Fitting a minibinder to an EthD domain-containing protein

A surface that mixes acidic side chains with aromatic rings and exposed backbone poses a chemical problem: a binder must cover the oily parts without stranding polar groups away from water or a partner. Here a 64-residue minibinder faced such a site on an EthD domain-containing protein from leotiomyceta. All structures and binding outcomes described were computed, and none was measured in an assay.

Target sequence: MPQLLRMTLLMKRKEGMSVEEFRRYWAEVHAAKFLSVSLVKDHLVKYQRFYSLLELVSSASSRNFHTPSVFRMDEFDGGAEFWAESMEDLEAVFASQEYYEKVYLDEDNFLDREKSRTLIGWEDVSL

Starting binder: DEDEELIEAALAAVRSWRPRKRAGDDSSGLRPAVAEFLRSLSKSDSDRVAYAARFLLQLVELSA

In silico complex, binder last:
């Protein structure tokens, strides 16, 4: 079986929006709009959202330690992950007119696109 | 639908560029033409076409 591709969107909430408002809008409005895109179930294997533990970001202490660490917390509010069998599957969904109209335009209601980031790679499962 | 046809053409262009499995197959020479085509579509008066082209162009340019 070929490895799955995974696309991870790391998201920052819109300025002026509380974390509680962001999480509610995403869970109750935006996710439903994404799932309403007819191409999603034909091209994606799995879709998940996760929410950052923001208390861990704020609790990071400098304590004057300057040693680099792979565990430094970033300030994203959460993310979405998408699994697909090919790049063509990801492209079919995310370049589509339906995605633009239902999902892309809705991002203005709760996301800061400029501070959000994307990773795409293949998954190597050990456990 | 003219927008749908352009978006499908953009998807097809990206598929034609994407490296093939077999060794020695050189599709990298198509990258400049695909990027230029997508760049032209990114300036479309249709927001849907422009959006799709910009998304795909990002993937093509990151492969450099």
């Amino acid at each position: 079986m070929p490895q799955l591709l995974r696309m991870t969107l790391l998201m920052k909430r819109k300025e002026g929006m509380s974390v509680e408002e962001f999480r509610r809008y995403w869970a109750e409005v935006h996710a439903a709009k994404f799932l309403s895109v007819s191409l999603v179930k034909d091209h994606l294997v799995k879709y998940q959202r996760f929410y950052s533990l923001l208390e861990l970001v704020s609790s990071a202490s400098s304590r004057n330690f300057h040693t680099p660490s792979v565990f430094r917390m970033d300030e994203f509010d959460g993310g979405a992950e998408f699994w697909a069998e090919s790049m063509e599957d990801l492209e079919a969904v995310f370049a589509s007119q339906e995605y633009y109209e239902k999902v892309y335009l809705d991002e203005d209601n709760f996301l800061d696109r400029e501070k959000s980031r994307t990773l795409i790679g293949w998954e190597d499962v050990s456990l | 639908d003219e927008d749908e046809e352009l978006i499908e053409a953009a998807l097809a262009a990206v598929r034609s560029w994407r490296p093939r499995k077999r060794a020695g197959d050189d599709s990298s020479g198509l990258r400049p033409a695909v990027a230029e085509f997508l760049r032209s579509l990114s300036k479309s008066d249709s927001d849907r076409v422009a959006y799709a082209a910009r998304f795909l162009l990002q993937l093509v340019e990151l492969s450099a």

The binder's third helix lay against a largely helical stretch of the target, from M87 to Y104, supported by its first helix and the following loop. Each design was built on and compared with the reference, meaning the best binder up to that point.

The first design was D1E/R15D/Y51E/F55N. Binder D1 had grazed target Q97, R15 had met target E88, and F55 had covered target E91, F94 and A95. Binder Y51 had nestled among target Y99, Y100 and Y104, hydrogen bonding to the F94 backbone. These substitutions were expected to lower affinity greatly. No reliable pose emerged, plausibly because two contacting rings were gone and new negative charges faced an acidic surface.

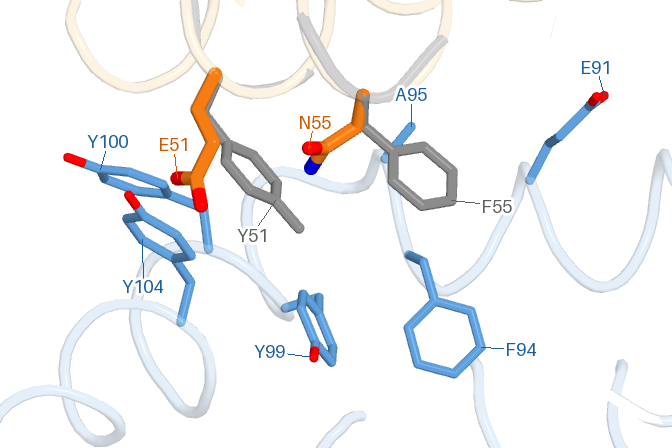
Binder F55N and Y51E overlaid on the earlier pose, with old side chains gray, new ones orange, and target E91, F94, A95, Y99, Y100 and Y104 blue. Here and below, any dashes link polar atoms that lie close in one sampled model; the discussion ignores those that don't recur across predictions.

D1W/D3H/I7L/F55L changed three binder residues near target Q97, along with the ring over target F94. Introduced into this binder, the set was a large predicted setback. The complex could not be modelled with confidence, and no single substitution could be blamed.

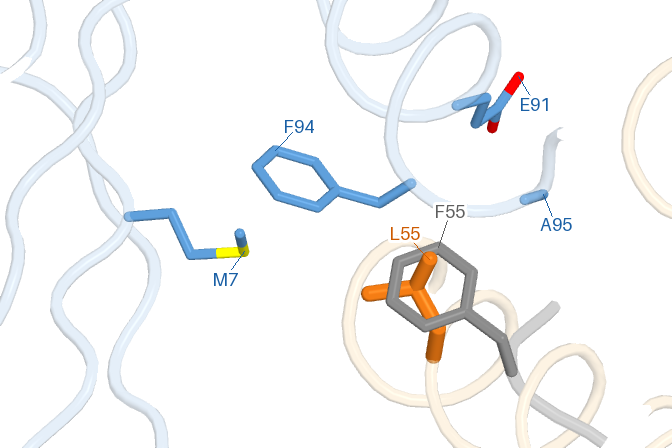
Binder F55L beside target M7, E91, F94 and A95.

In R15L/R48K/Y51A/L59F, two further third-helix positions changed alongside R15 and Y51. Binder R48 had hydrogen bonded to target Q97, leaned on Y100 and formed a salt bridge with E101, while binder L59 had touched target M87 and E91. Introducing the set sharply decreased predicted affinity. The pose was uncertain, but removing the Y51 ring was one likely cost.

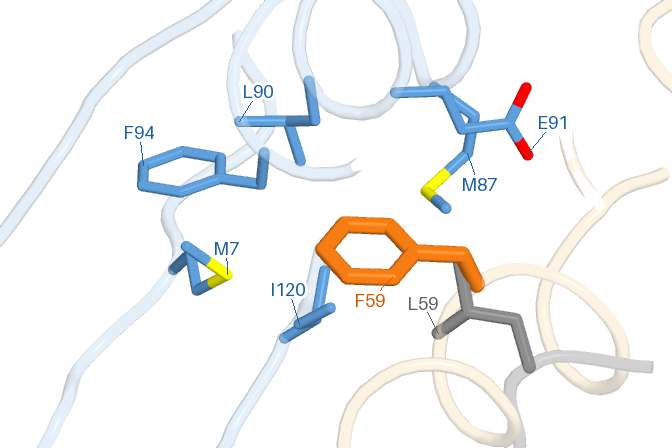
Binder L59F with target M7, M87, L90, E91, F94 and I120.

R18A/R48W/Y51H/F55T altered three third-helix contacts and the binder's loop residue R18, which had formed salt bridges with target E88 and E91. The prediction was unfavorable. No dependable pose was found, though lost charge pairing and smaller side chains at 51 and 55 could all have contributed.

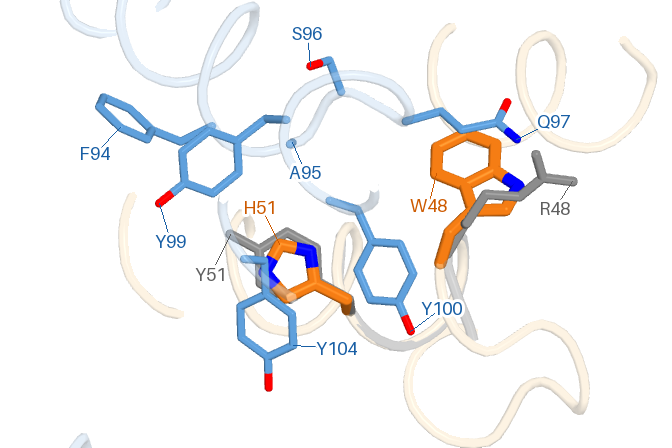
Binder R48W and Y51H near target F94, Q97, Y99, Y100 and Y104.

A52N replaced a third-helix alanine that had rested against target A95. This substitution in the binder was expected to lower affinity. Its new contacts were unresolved, but two facing alanines suggested a close fit with little room for a larger, polar amide.

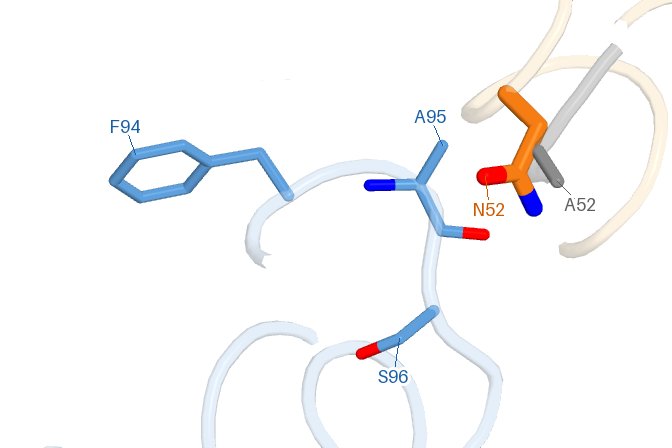
Binder A52N opposite target F94, A95 and S96.

L11N changed a first-helix leucine that had lain against target E91. Introduced alone, it was a major setback for predicted binding, and left no trustworthy pose. Leucine can cover the hydrocarbon stem of a glutamate and favors a helix; asparagine probably served less well in both roles.

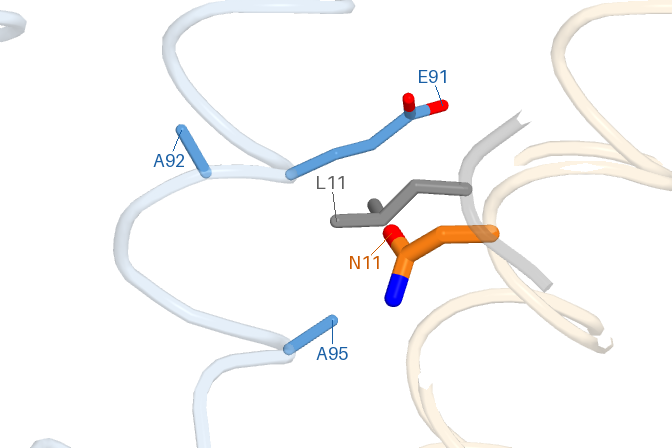
Binder L11N beside target E91, A92 and A95.

D3E/I7L/L11E/L59M varied binder D3 and I7, near target Q97, and two leucines that had flanked target E91. Introducing it greatly decreased computed affinity. The binder could not be placed reliably. Three changes were conservative, which cast suspicion on L11E for setting one acid beside another.

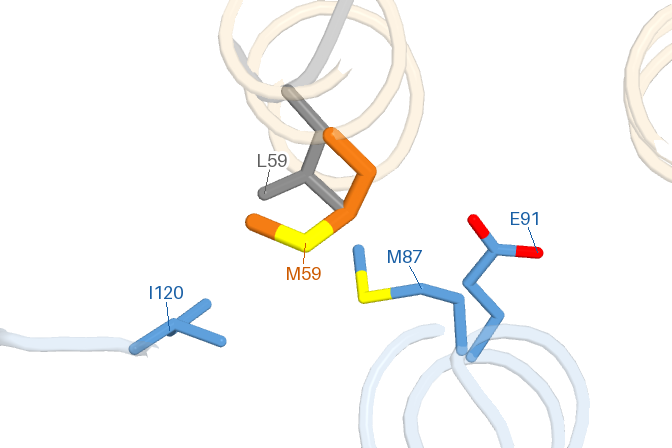
Binder L59M with target M87, E91 and I120.

R48Y exchanged only the arginine that had reached target Q97, Y100 and E101. The prediction was strongly favorable, and this design became the reference. Binder Y48 hydrogen bonded to the backbone of target A95 and Q97 and lay against S96, Q97 and Y100. A rigid ring presenting a hydroxyl to the backbone apparently outweighed losing both the salt bridge and the contact of binder I7 with target Q97. Exposed salt bridges often contribute little, because water competes for both charges.

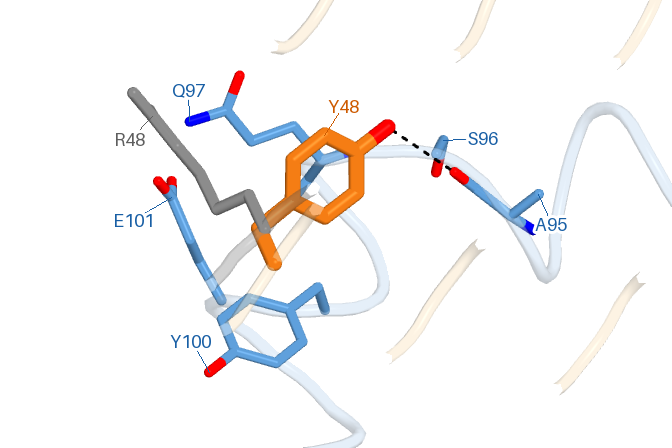
Binder R48Y among target A95, S96, Q97, Y100 and E101.

R15K/R18L/D47E/Y48V replaced that new tyrosine, both binder arginines near target E88, and binder D47, which had brushed target Y100. These substitutions were expected to lower affinity steeply. Binder K15 still met target E88, E47 hydrogen bonded to target Y100, and R22 reached target W122. However, L18 touched target M87 without salt bridges, and V48 touched target Q97 and Y100 without backbone hydrogen bonds. The lost polar interactions probably mattered more than the gains.

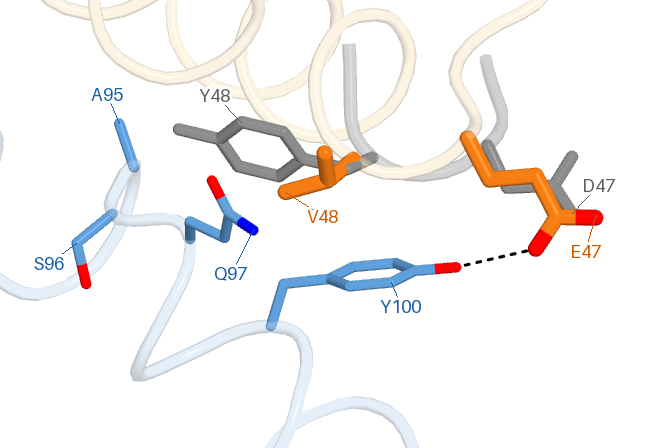
Binder Y48V and D47E near target A95, S96, Q97 and Y100.

E4M/I7Y/Y51S/L59N changed two binder residues that had skimmed target Q97 and A95, plus Y51 in the target's tyrosine cluster and L59 beside target M87. In this binder, the combination was a severe predicted setback. No pose was dependable; small polar groups at 51 and 59 presumably left nonpolar surface uncovered.

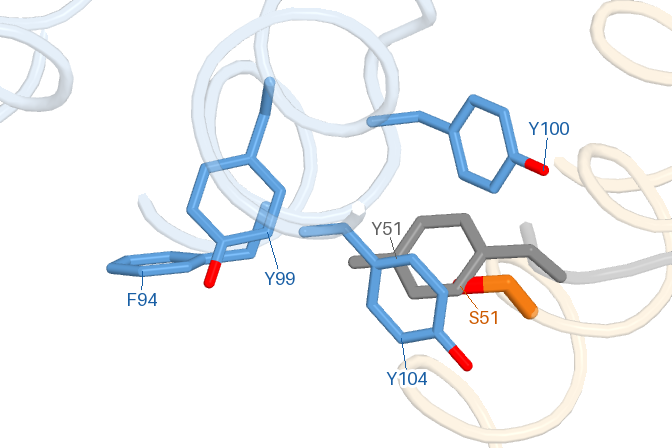
Binder Y51S with target F94, Y99, Y100 and Y104.

In A35V/F55T/L59F/S63Q, binder A35 and S63 had made no lasting target contact, F55 had covered target E91, F94 and A95, and L59 had met target M87 and E91. Introducing the set increased predicted affinity, and all four substitutions joined R48Y in the reference. Binder F59 spread across target M7, M87, L90, E91, F94 and I120, while T55 kept contact with target F94. Binder Q63 touched target M87 and hydrogen bonded to E91, binder L62 reached target I120, and V35 stayed off the interface.

Fuller coverage of this hydrophobic patch was the likely benefit, perhaps with the smaller residue at 55 making room for the ring at 59, although no substitution was tested alone. F55T and L59F had each appeared in an earlier losing design that also replaced Y51, so a group's poor result need not condemn every member.

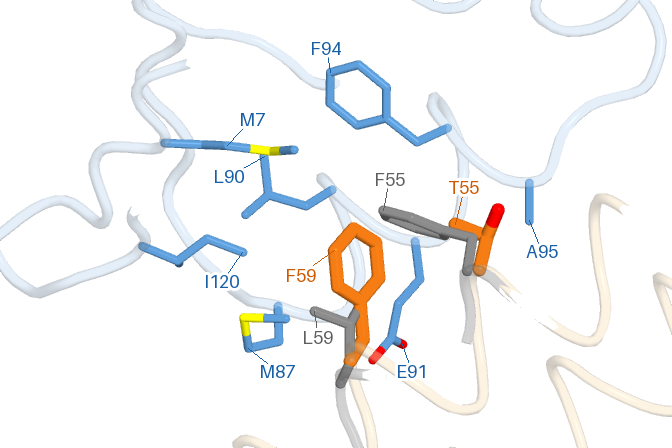
Binder L59F and F55T against target M7, M87, L90, E91, F94, A95 and I120.

E4D shortened a first-helix side chain that had only grazed target Q97. The computed effect on binding was unfavorable. D4 kept that faint contact, while binder F59 lost touch with target L90. The local contacts offered no explanation, though aspartate's weaker preference for helices might have shifted the fit.

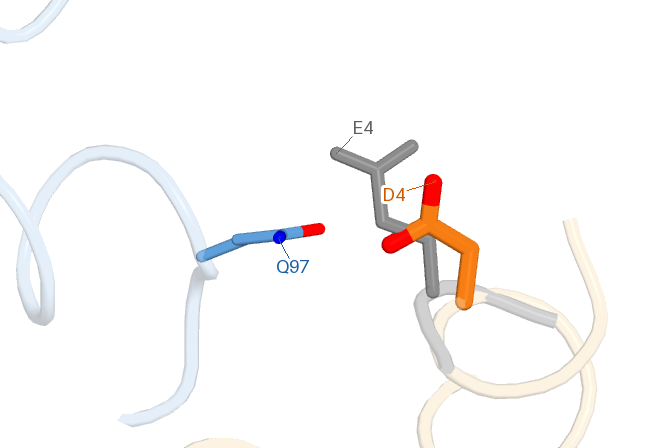
Binder E4D near target Q97.

L6I swapped a first-helix leucine that had no persistent contact with the target. This substitution was expected to leave affinity about intact, and the reference stayed as it was. Isoleucine also remained off the interface, and the fold apparently tolerated its different branching.

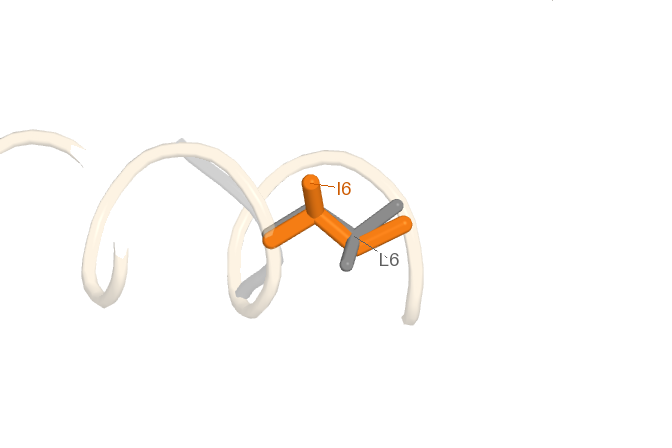
Binder L6I, with no target residue close enough to draw.

R20K changed a binder loop residue that had not engaged the target. Introduced into this binder, it was an essentially neutral change for predicted binding and was not kept. Lysine likewise made no steady contact, and retaining the positive charge probably left little to disturb.

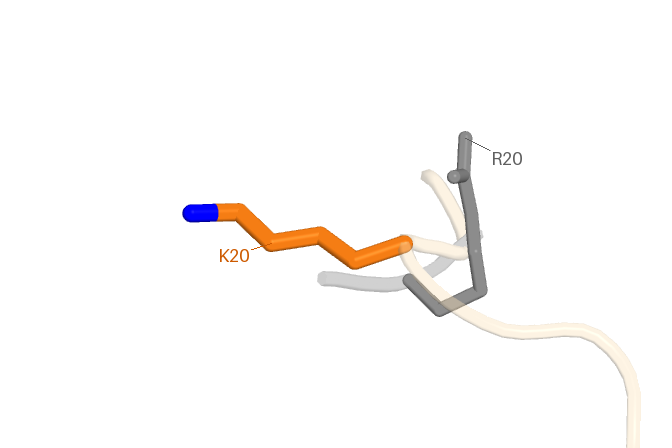
Binder R20K, with no target residue in drawing range.

A9G removed a methyl group from the binder's first helix, at a position without steady target contact. Introducing it decreased modelled affinity. G9 stayed off the interface, yet binder F59 again lost target L90. Glycine makes helices more flexible, so it may have weakened the support behind the binding face.

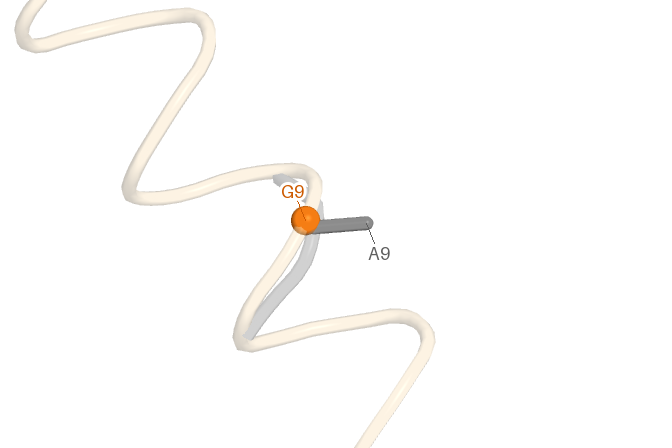
Binder A9G, with no target residue near enough to show.

E4Q/R18M/R54L/F59A altered binder E4 and R54, which had brushed target Q97 and Y104 respectively, along with the salt-bridging R18 and the ring on the hydrophobic patch. The prediction was strongly unfavorable. A59 retained only target E91, M18 touched target M87 and E88 without charge pairing, and L54 made no steady contact. Binder L62 and Q63 lost target I120 and M87, although T55 gained target A95. The uncovered patch and missing salt bridges were the likeliest causes.

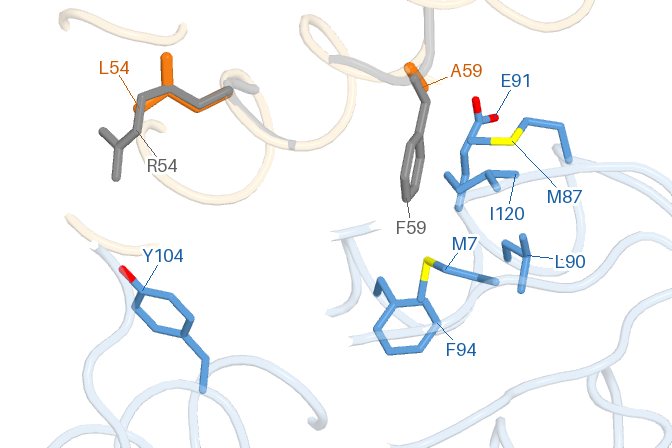
Binder F59A and R54L with target M7, M87, L90, E91, F94, Y104 and I120.

D1G/L11F/Y48R/Y51R changed the binder's first residue near target Q97, its leucine against target E91, and both tyrosines that had bonded to the target backbone. These substitutions were expected to lower affinity drastically. No credible pose remained. Arginine had already fared much worse than tyrosine at 48, so that reversal probably explained part of the drop.

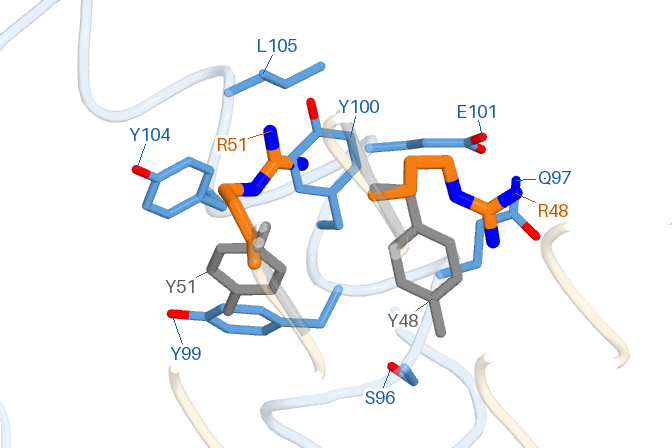
Binder Y48R and Y51R overlaid on the earlier pose, near target Q97, Y99, Y100, E101 and Y104.

D1M/L11I/R18E/F59W revisited binder D1 and L11, together with R18, paired with target E88 and E91, and F59 on the hydrophobic patch. Introduced together, these were a large setback for predicted binding. I11 still met target E91, but M1 and E18 made no steady contact, the latter probably repelled by the target's acids. W59 reached the same residues as phenylalanine, yet binder T55, L62 and Q63 lost their packing against target F94, I120 and M87. The larger ring may have held its neighbors away.

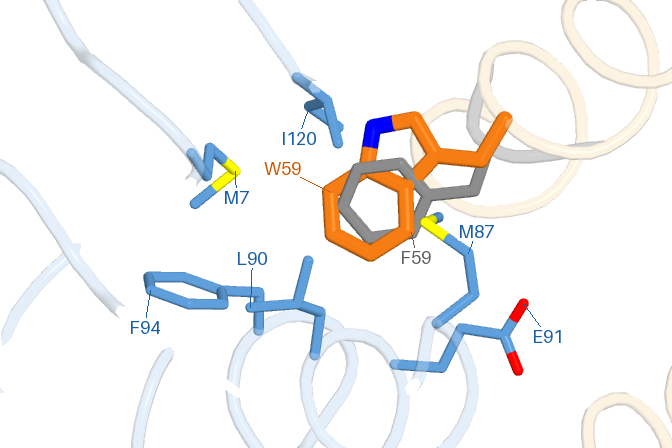
Binder F59W against target M7, M87, L90, E91, F94 and I120.

V14P/R18Y/Y51F/Q63T changed binder V14, which had skimmed target E91, the salt-bridging R18, and Y51 and Q63, hydrogen bonded to target F94 and E91 respectively. The computed effect was strongly unfavorable. F51 stayed among the target's tyrosines and T63 beside target M87, but both hydrogen bonds vanished, and P14 and Y18 made no lasting contact. Target A95 now met binder F51 and T55 instead of A52. Lost polar bonds and a helix distorted by proline were both plausible causes.

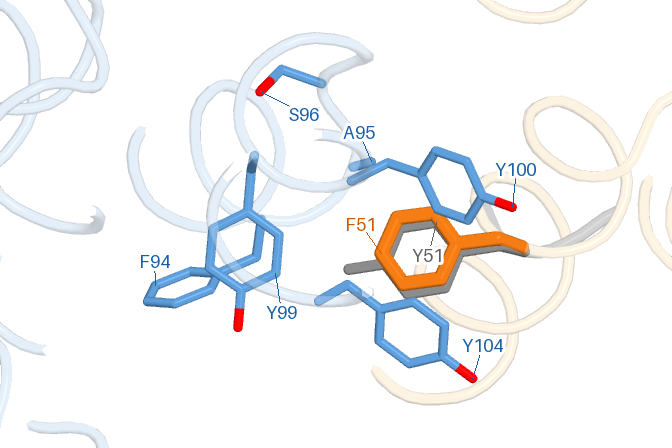
Binder Y51F among target F94, A95, S96, Y99, Y100 and Y104.

The best design overall carried A35V/R48Y/F55T/L59F/S63Q. It was predicted to bind far better than the starting binder, with a confidently modelled interface.

Final binder: DEDEELIEAALAAVRSWRPRKRAGDDSSGLRPAVVEFLRSLSKSDSDYVAYAARTLLQFVELQA

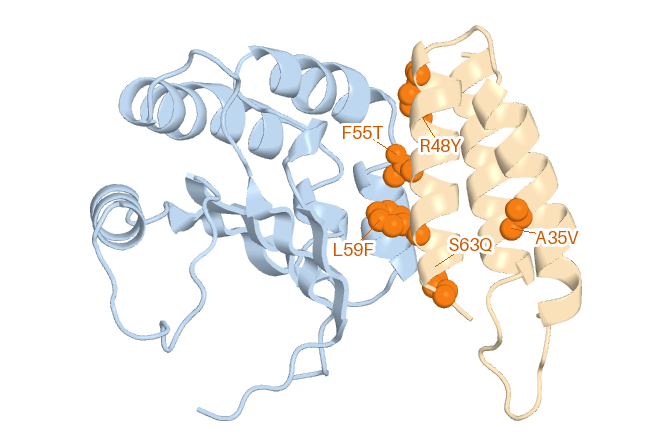
The whole final complex, with the target pale blue, the binder pale orange and side chains that differ from the start as orange spheres.

Against this target, the predictions favored three aromatic residues along the binder's third helix. Tyrosine at 48, the only gain traced to a single substitution, bonded to the backbone of target A95 and Q97. Tyrosine at 51 similarly combined ring packing with a backbone hydrogen bond, and every design replacing it fared worse, though always with other changes present. Phenylalanine at 59 covered the patch around target M7, L90, F94 and I120, and was favored as part of a set with V35, T55 and Q63.

Around these, the predictions favored keeping a small alanine at binder position 52, leucine at 11, and arginine at 18 to pair with target E88 and E91, while binder R15, L56 and L62 completed the contact surface. They argued against asparagine at 11 or 52 and against helix-weakening substitutions in the first helix, even away from the interface. On the weaker evidence of combined substitutions, they also discouraged acids facing the target's glutamates and either a much smaller or a bulkier side chain than phenylalanine at 59.